The target was the flagellar secretion chaperone FliS from Comamonadaceae.

Target sequence: MYTPPSARVSAAYRQVDLSSQVMSASPHGLISLLFTELRTCLVGARDAVARKDVTAKVRLIGKASRLLDEGLIAGLDMRAGGALAENLHSLYSYCLVRLTQANAQNDAAVIDEVLKVLQPVMDGWTEIGNQART

Starting binder sequence: MYEILAKLLYYLYMKDKNGEKLSEDEIEILFIGSLLLFVAIDDEDSEEYKFYEALFKIYKKKFKEYRKQ

Predicted complex (target, then binder):
Amino acid sequence: MYTPPSARVSAAYRQVDLSSQVMSASPHGLISLLFTELRTCLVGARDAVARKDVTAKVRLIGKASRLLDEGLIAGLDMRAGGALAENLHSLYSYCLVRLTQANAQNDAAVIDEVLKVLQPVMDGWTEIGNQART
Amino acid sequence: MYEILAKLLYYLYMKDKNGEKLSEDEIEILFIGSLLLFVAIDDEDSEEYKFYEALFKIYKKKFKEYRKQ
Repeated sequence: MYTPPSARVSAAYRQVDLSSQVMSASPHGLISLLFTELRTCLVGARDAVARKDVTAKVRLIGKASRLLDEGLIAGLDMRAGGALAENLHSLYSYCLVRLTQANAQNDAAVIDEVLKVLQPVMDGWTEIGNQART
Repeated sequence: MYEILAKLLYYLYMKDKNGEKLSEDEIEILFIGSLLLFVAIDDEDSEEYKFYEALFKIYKKKFKEYRKQ
């Protein structure tokens, strides 16, 4: 079994502050952070294409694709989620295909299209969080 | 924020290892949180990357199994 890196966590911090942080953290908040990171990667990748930084482009598209596939798609409840889950799965899958194309073709406009396609999903997720915070 | 997330994941991971039952939310935090952490690490050979990737594989499976039931 893999052991956690001891240098990253203090036992004393775990007692009080971590309990408070656990109370404030939520799956909604982590998905919000995932969308923020996804957007950051996509903006960065678009900018990397524009400046012809191939290393940054490949890295950032790779990160965005992992967040989409391993986070958003993998997190969908296809059994309970009905038509919405199916639509989001199709949308995220479309985004993955487009990102592969953008990477292969160095096409910043395709990355921009992915950002635009995802914006309503991100806005809707934020709206749910705003309602829950009150 | 990633420092705070790492400490939270360690706490929840140790809770699970010690035999305490995790809620669906705690499993999802481990699943999504570990993804966010290992994707942020560029050195895929580092111990940190390997640890969070291993956590991710465990809790992605547990999360999907939790939702099946």

All structures and binding effects here were computed, so experiments might show something different.

The first mutant combined K17E in the binder's helix 1 with E48V in helix 3. K17 had no lasting target contact, and E48 only grazed the target's Y2 and P5. With both substitutions in place, the binder was predicted to bind about as before. Neither new residue engaged the target, suggesting that both positions were peripheral. The starting sequence remained the working design.

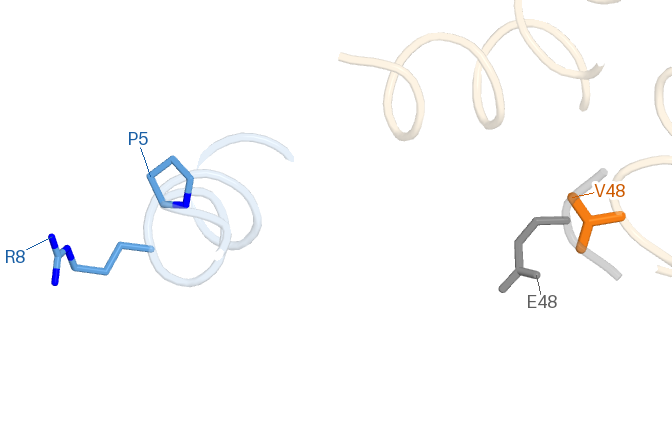
E48V is shown near target P5 and R8, with the old side chain gray, the new one orange and target residues blue. The close-ups each come from a single predicted structure, whose polar contacts are dashed; a bond that most other predictions lack is treated as absent in the text.

The next mutant paired K17F, at that same noncontacting position, with L35I in helix 2, where leucine rested against target L67 and E70. The predicted effect was a looser hold. No reliable bound structure emerged. Isoleucine's branch near the backbone may have fitted poorly, but neither substitution was tested alone.

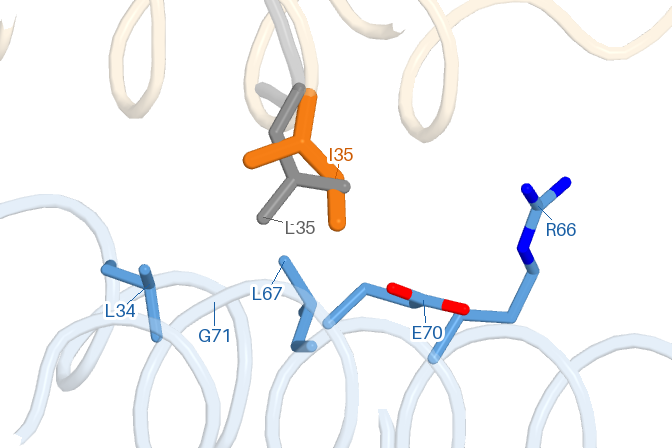
L35I is shown with target L34, R66, L67, E70 and G71.

E44K reversed a charge in a binder loop, at a position with no steady target partner. This mutant was expected to bind less tightly than the working design. The lysine lay near target R66, suggesting repulsion between positive charges, and binder I32 lost contact with target G71.

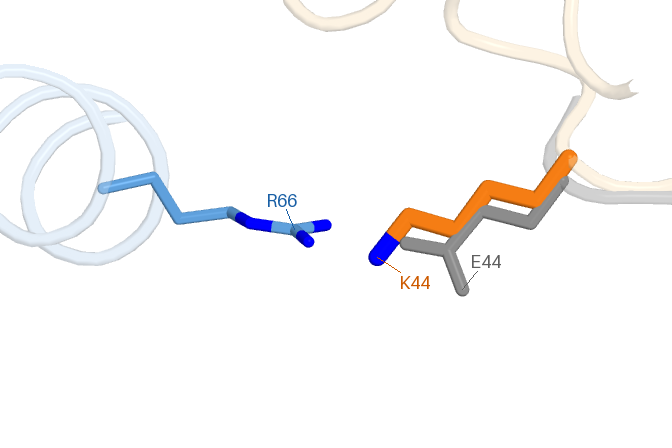
E44K is shown beside target R66.

F31E replaced a helix 2 ring that lay against target A74 and G75. Once it was made, the binder was predicted to bind more loosely. The glutamate found no steady partner, and the binder shifted, gaining salt bridges to target R79 and R66 while its I32 and V39 lost some packing. The ring had probably helped seat the helix by covering those small residues.

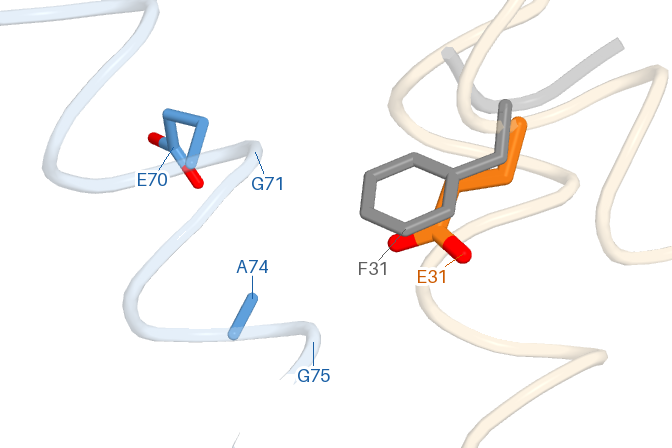
F31E is shown with target E70, G71, A74 and G75.

I32A shortened a helix 2 side chain nestled among target L30, I31, L34 and G71. The modelled hold became far looser. The binder could not be placed with confidence, plausibly because alanine was too small to fill this hydrophobic patch.

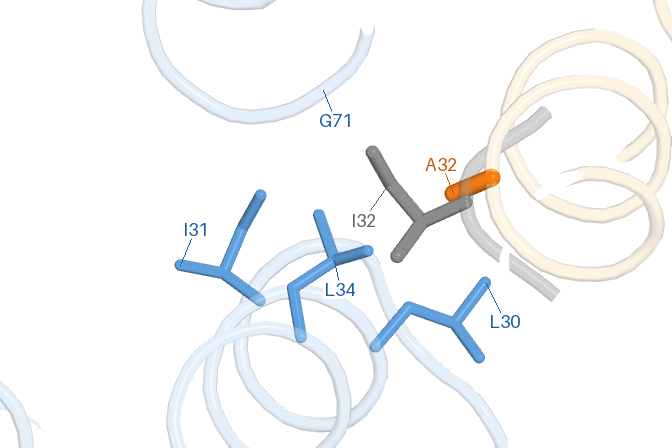
I32A is shown among target L30, I31, L34 and G71.

F38W enlarged a helix 2 ring that leaned on target R66. This mutant was expected to bind far more tightly than the working design, and replaced it. Tryptophan kept the R66 contact, although binder Y49 lost its hydrogen bond to that arginine and binder I32 lost touch with target I31. The broader, electron-rich ring probably made a better surface for the positively charged arginine.

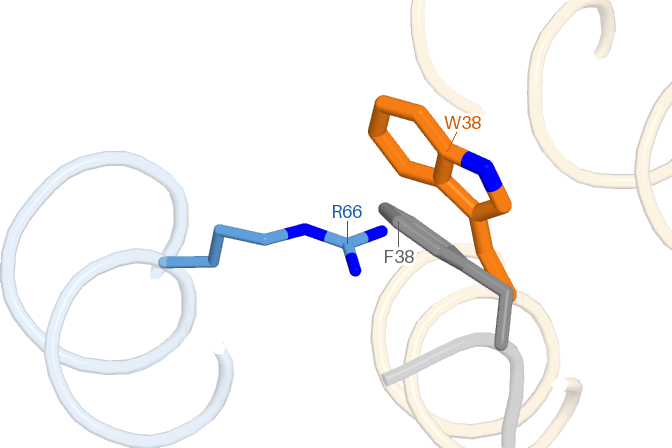
F38W is shown beside target R66.

L37M altered a helix 2 position with no persistent target contact. With methionine there, predicted binding stayed about the same, and the substitution was not kept. Binder K64 gained contact with target A74, but methionine itself engaged nothing on the target, which likely explained the indifference.

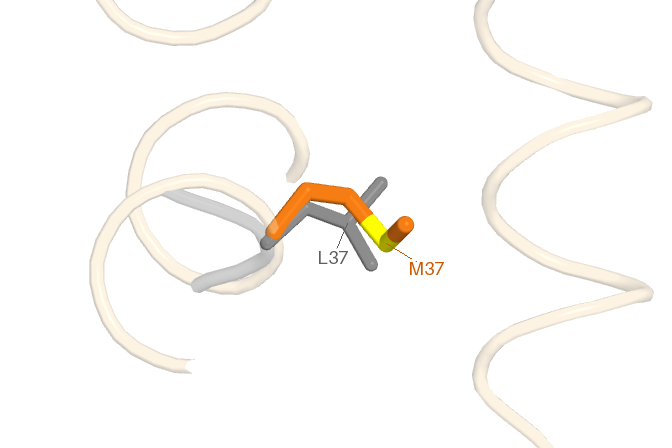
L37M is shown with the old binder laid onto the new pose and no target residue close enough to draw.

L5F put a ring in helix 1 where leucine touched target L30. The computed effect was a much looser hold. Phenylalanine reached target A25 and L33 as well as L30, and binder I32 regained target I31, so the contacts did not explain the loss. The ring may have been too bulky to sit comfortably.

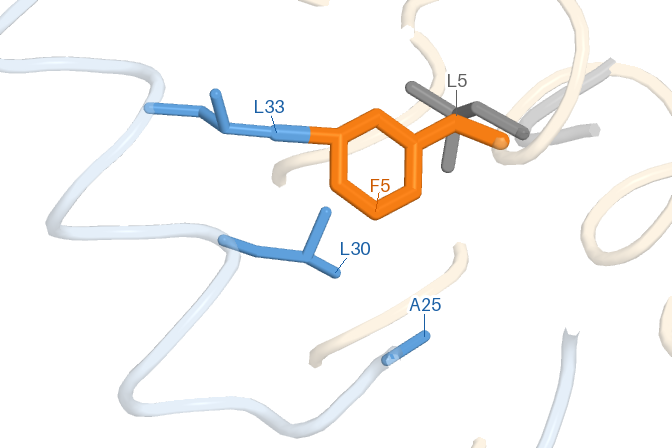
L5F is shown with target A25, L30 and L33, the old binder overlaid on the new pose.

Y2F removed the hydroxyl from a helix 1 tyrosine that, in the working design, only brushed target Y13, L33 and E37. The mutant was expected to bind about equally well and was not carried forward. Phenylalanine settled against L33 and E37, suggesting that the hydroxyl was dispensable here.

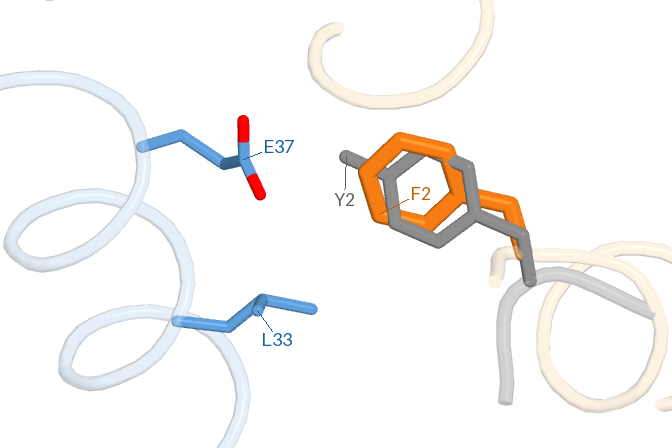
Y2F is shown with target L33 and E37, the old binder overlaid on the new pose.

D25F replaced an aspartate near the start of helix 2 that sat against target P27. With this substitution, the binder was predicted to bind far more loosely. No dependable pose was found. A large ring may have crowded the target, or the helix may have missed a negative charge, which often stabilizes the first turn.

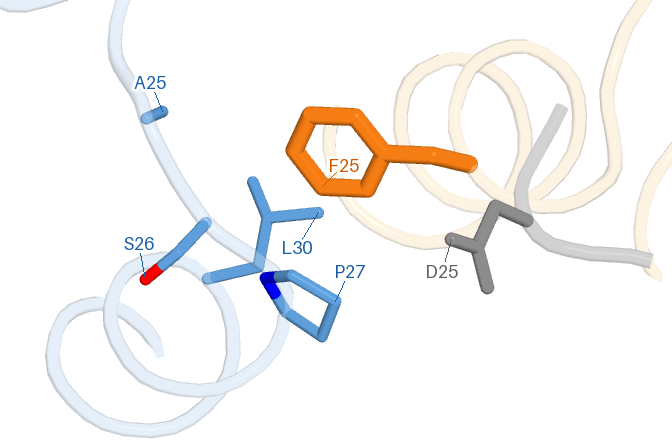
D25F is shown with target A25, S26, P27 and L30.

I4E introduced a charge into helix 1. The isoleucine had touched target Q21 in the starting complex but had no steady partner in the working design. The predicted hold became tighter, and I4E was kept alongside F38W. Glutamate only skimmed target Y13, so the contacts offered little explanation. A polar residue may simply have suited an exposed position.

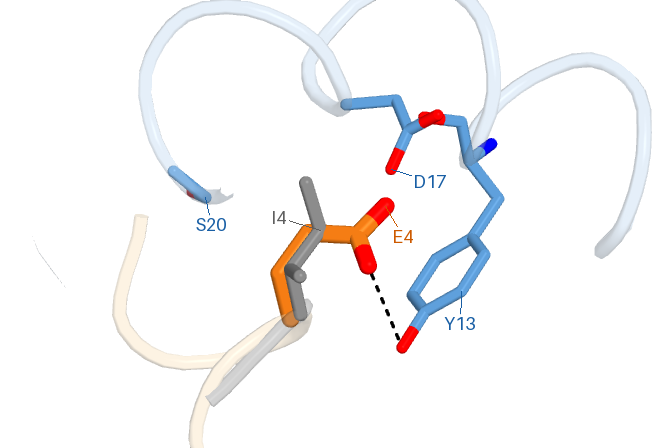
I4E is shown with target Y13, D17 and S20, the old binder overlaid on the new pose.

E28K reversed the charge of a helix 2 residue lying against target P27. This mutant was expected to bind less tightly than the working design. Lysine still touched P27, while binder I32 and L35 gained contacts with target I31 and R66, respectively. Those contacts did not account for the decline, though glutamate may have better stabilized the beginning of the helix.

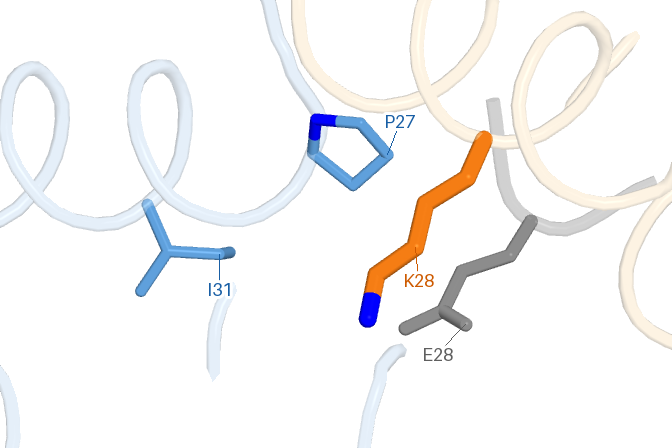
E28K is shown with target P27 and I31.

I32M and L35M together changed the middle of helix 2, where I32 met target L30 and L34, and L35 met target L67 and E70. Once both were introduced, modelled binding was far looser. No trustworthy bound arrangement emerged. Methionine is hydrophobic but flexible, so shape probably mattered here, although the loss could not be assigned to either substitution.

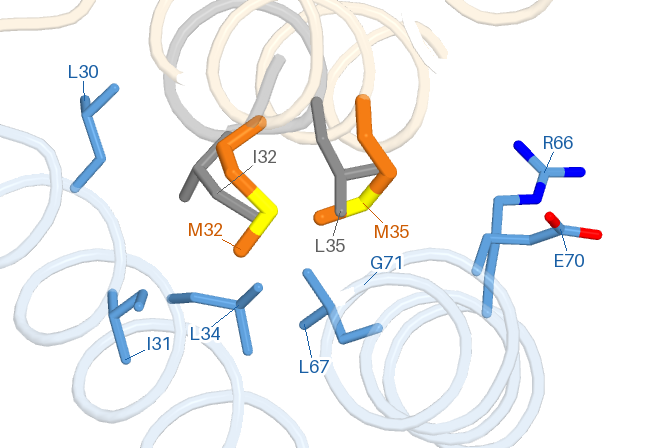
I32M and L35M are shown with target residues including L30, L34, L67 and E70.

V39A trimmed a helix 2 valine tucked against target K63, R66 and L67. The predicted effect was a looser grip. Alanine made a backbone hydrogen bond with K63 but lacked valine's packing. New contacts from binder Y11 to target Y13 and binder L35 to target R66 apparently did not compensate.

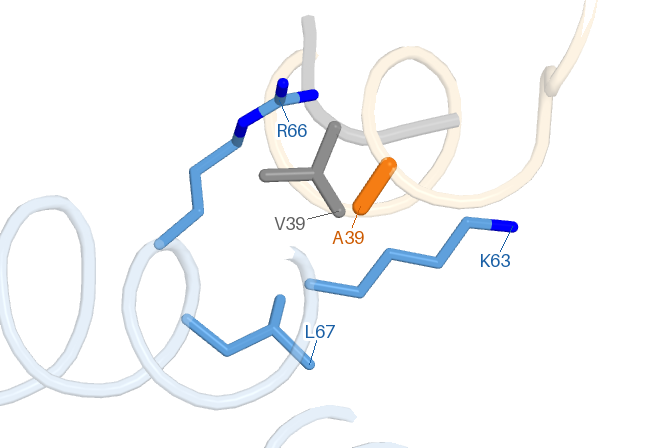
V39A is shown with target K63, R66 and L67.

V39K changed the same valine, this time with D42E, which lengthened a loop aspartate that formed a salt bridge with target K63. The mutant was expected to bind far less tightly than the working design. The new lysine made a backbone hydrogen bond with K63 but pressed its positive charge against target R66, which lost contact with binder W38. E42 merely grazed target R59, while binder K68 gained a backbone hydrogen bond with target R79. Repulsion, the lost ring contact and the missing salt bridge could all have contributed.

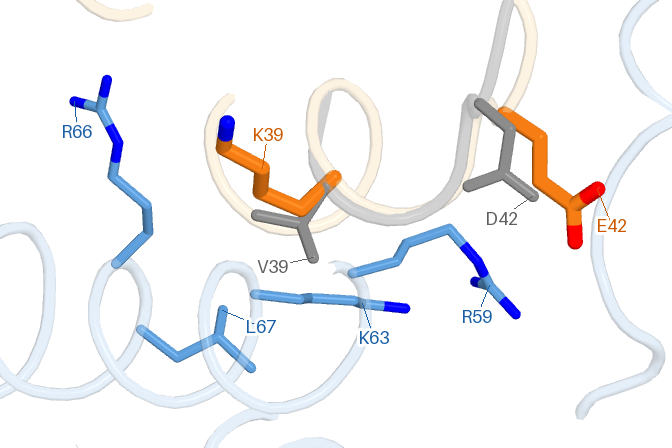
V39K and D42E are shown with target R59, K63, R66 and L67, the old binder overlaid on the new pose.

E28P replaced the helix 2 glutamate that touched target P27. With proline there, the binder was predicted to bind more loosely. The P27 contact survived, binder L35 reached target R66, and binder R67 gained a hydrogen bond to the backbone of target L76, leaving the decline unexplained by contacts. Since lysine had also fared worse, losing glutamate may have mattered, and proline may additionally have strained the helix.

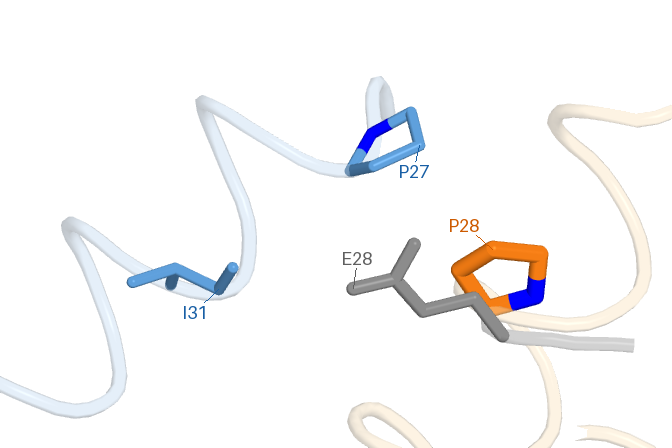
E28P is shown with target P27 and I31.

F56H and K68A both changed helix 3, where F56 rested on target E70 and K68 lightly touched target R79. The computed hold became tighter, and both entered the working design. Histidine stayed against E70 and hydrogen-bonded to its side chain and backbone, while A68 made a backbone hydrogen bond with R79. The binder also shifted, bringing its K60 and K64 against target A74. A polar ring plausibly suited the acidic E70, but neither substitution was tested alone.

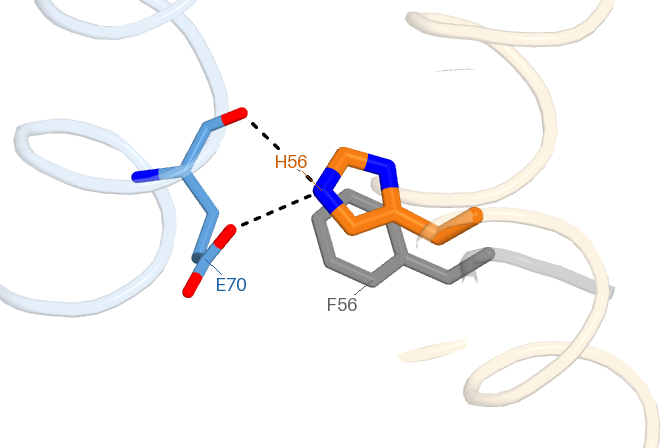
F56H is shown beside target E70.

The best design carried I4E, F38W, F56H and K68A, and was predicted to bind far more tightly than the starting binder, with a confidently modelled interface.

Final binder sequence: MYEELAKLLYYLYMKDKNGEKLSEDEIEILFIGSLLLWVAIDDEDSEEYKFYEALHKIYKKKFKEYRAQ

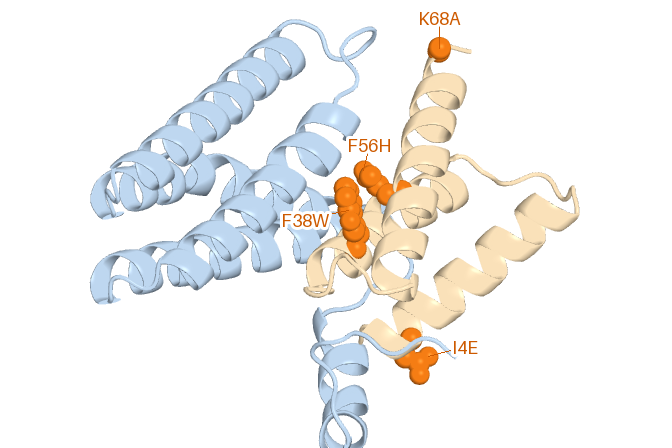
The final complex is shown with the target pale blue, the binder pale orange and the substituted side chains as orange spheres.

Overall, the predictions favored a binder whose helix 2 carried the interface with well-fitted hydrophobic side chains: F31 over target A74 and G75, I32 against target L30 and L34, and L35 and V39 around target L67. Binder L36 also packed against the target but was never varied. The largest gain came from tryptophan at binder position 38, against target R66.

Around that core, the predictions favored leucine at binder position 5, accepted tyrosine or phenylalanine at 2, and preferred acidic residues at 4, 25, 28 and 44. Binder D42, paired with target R59 and K63, and binder H56 and A68, facing target E70 and R79, were supported only by combined substitutions. The predictions argued against adding positive charge near target R66, shrinking or charging the hydrophobic core, swapping in methionines at both 32 and 35, and placing bulky rings at binder positions 5 or 25.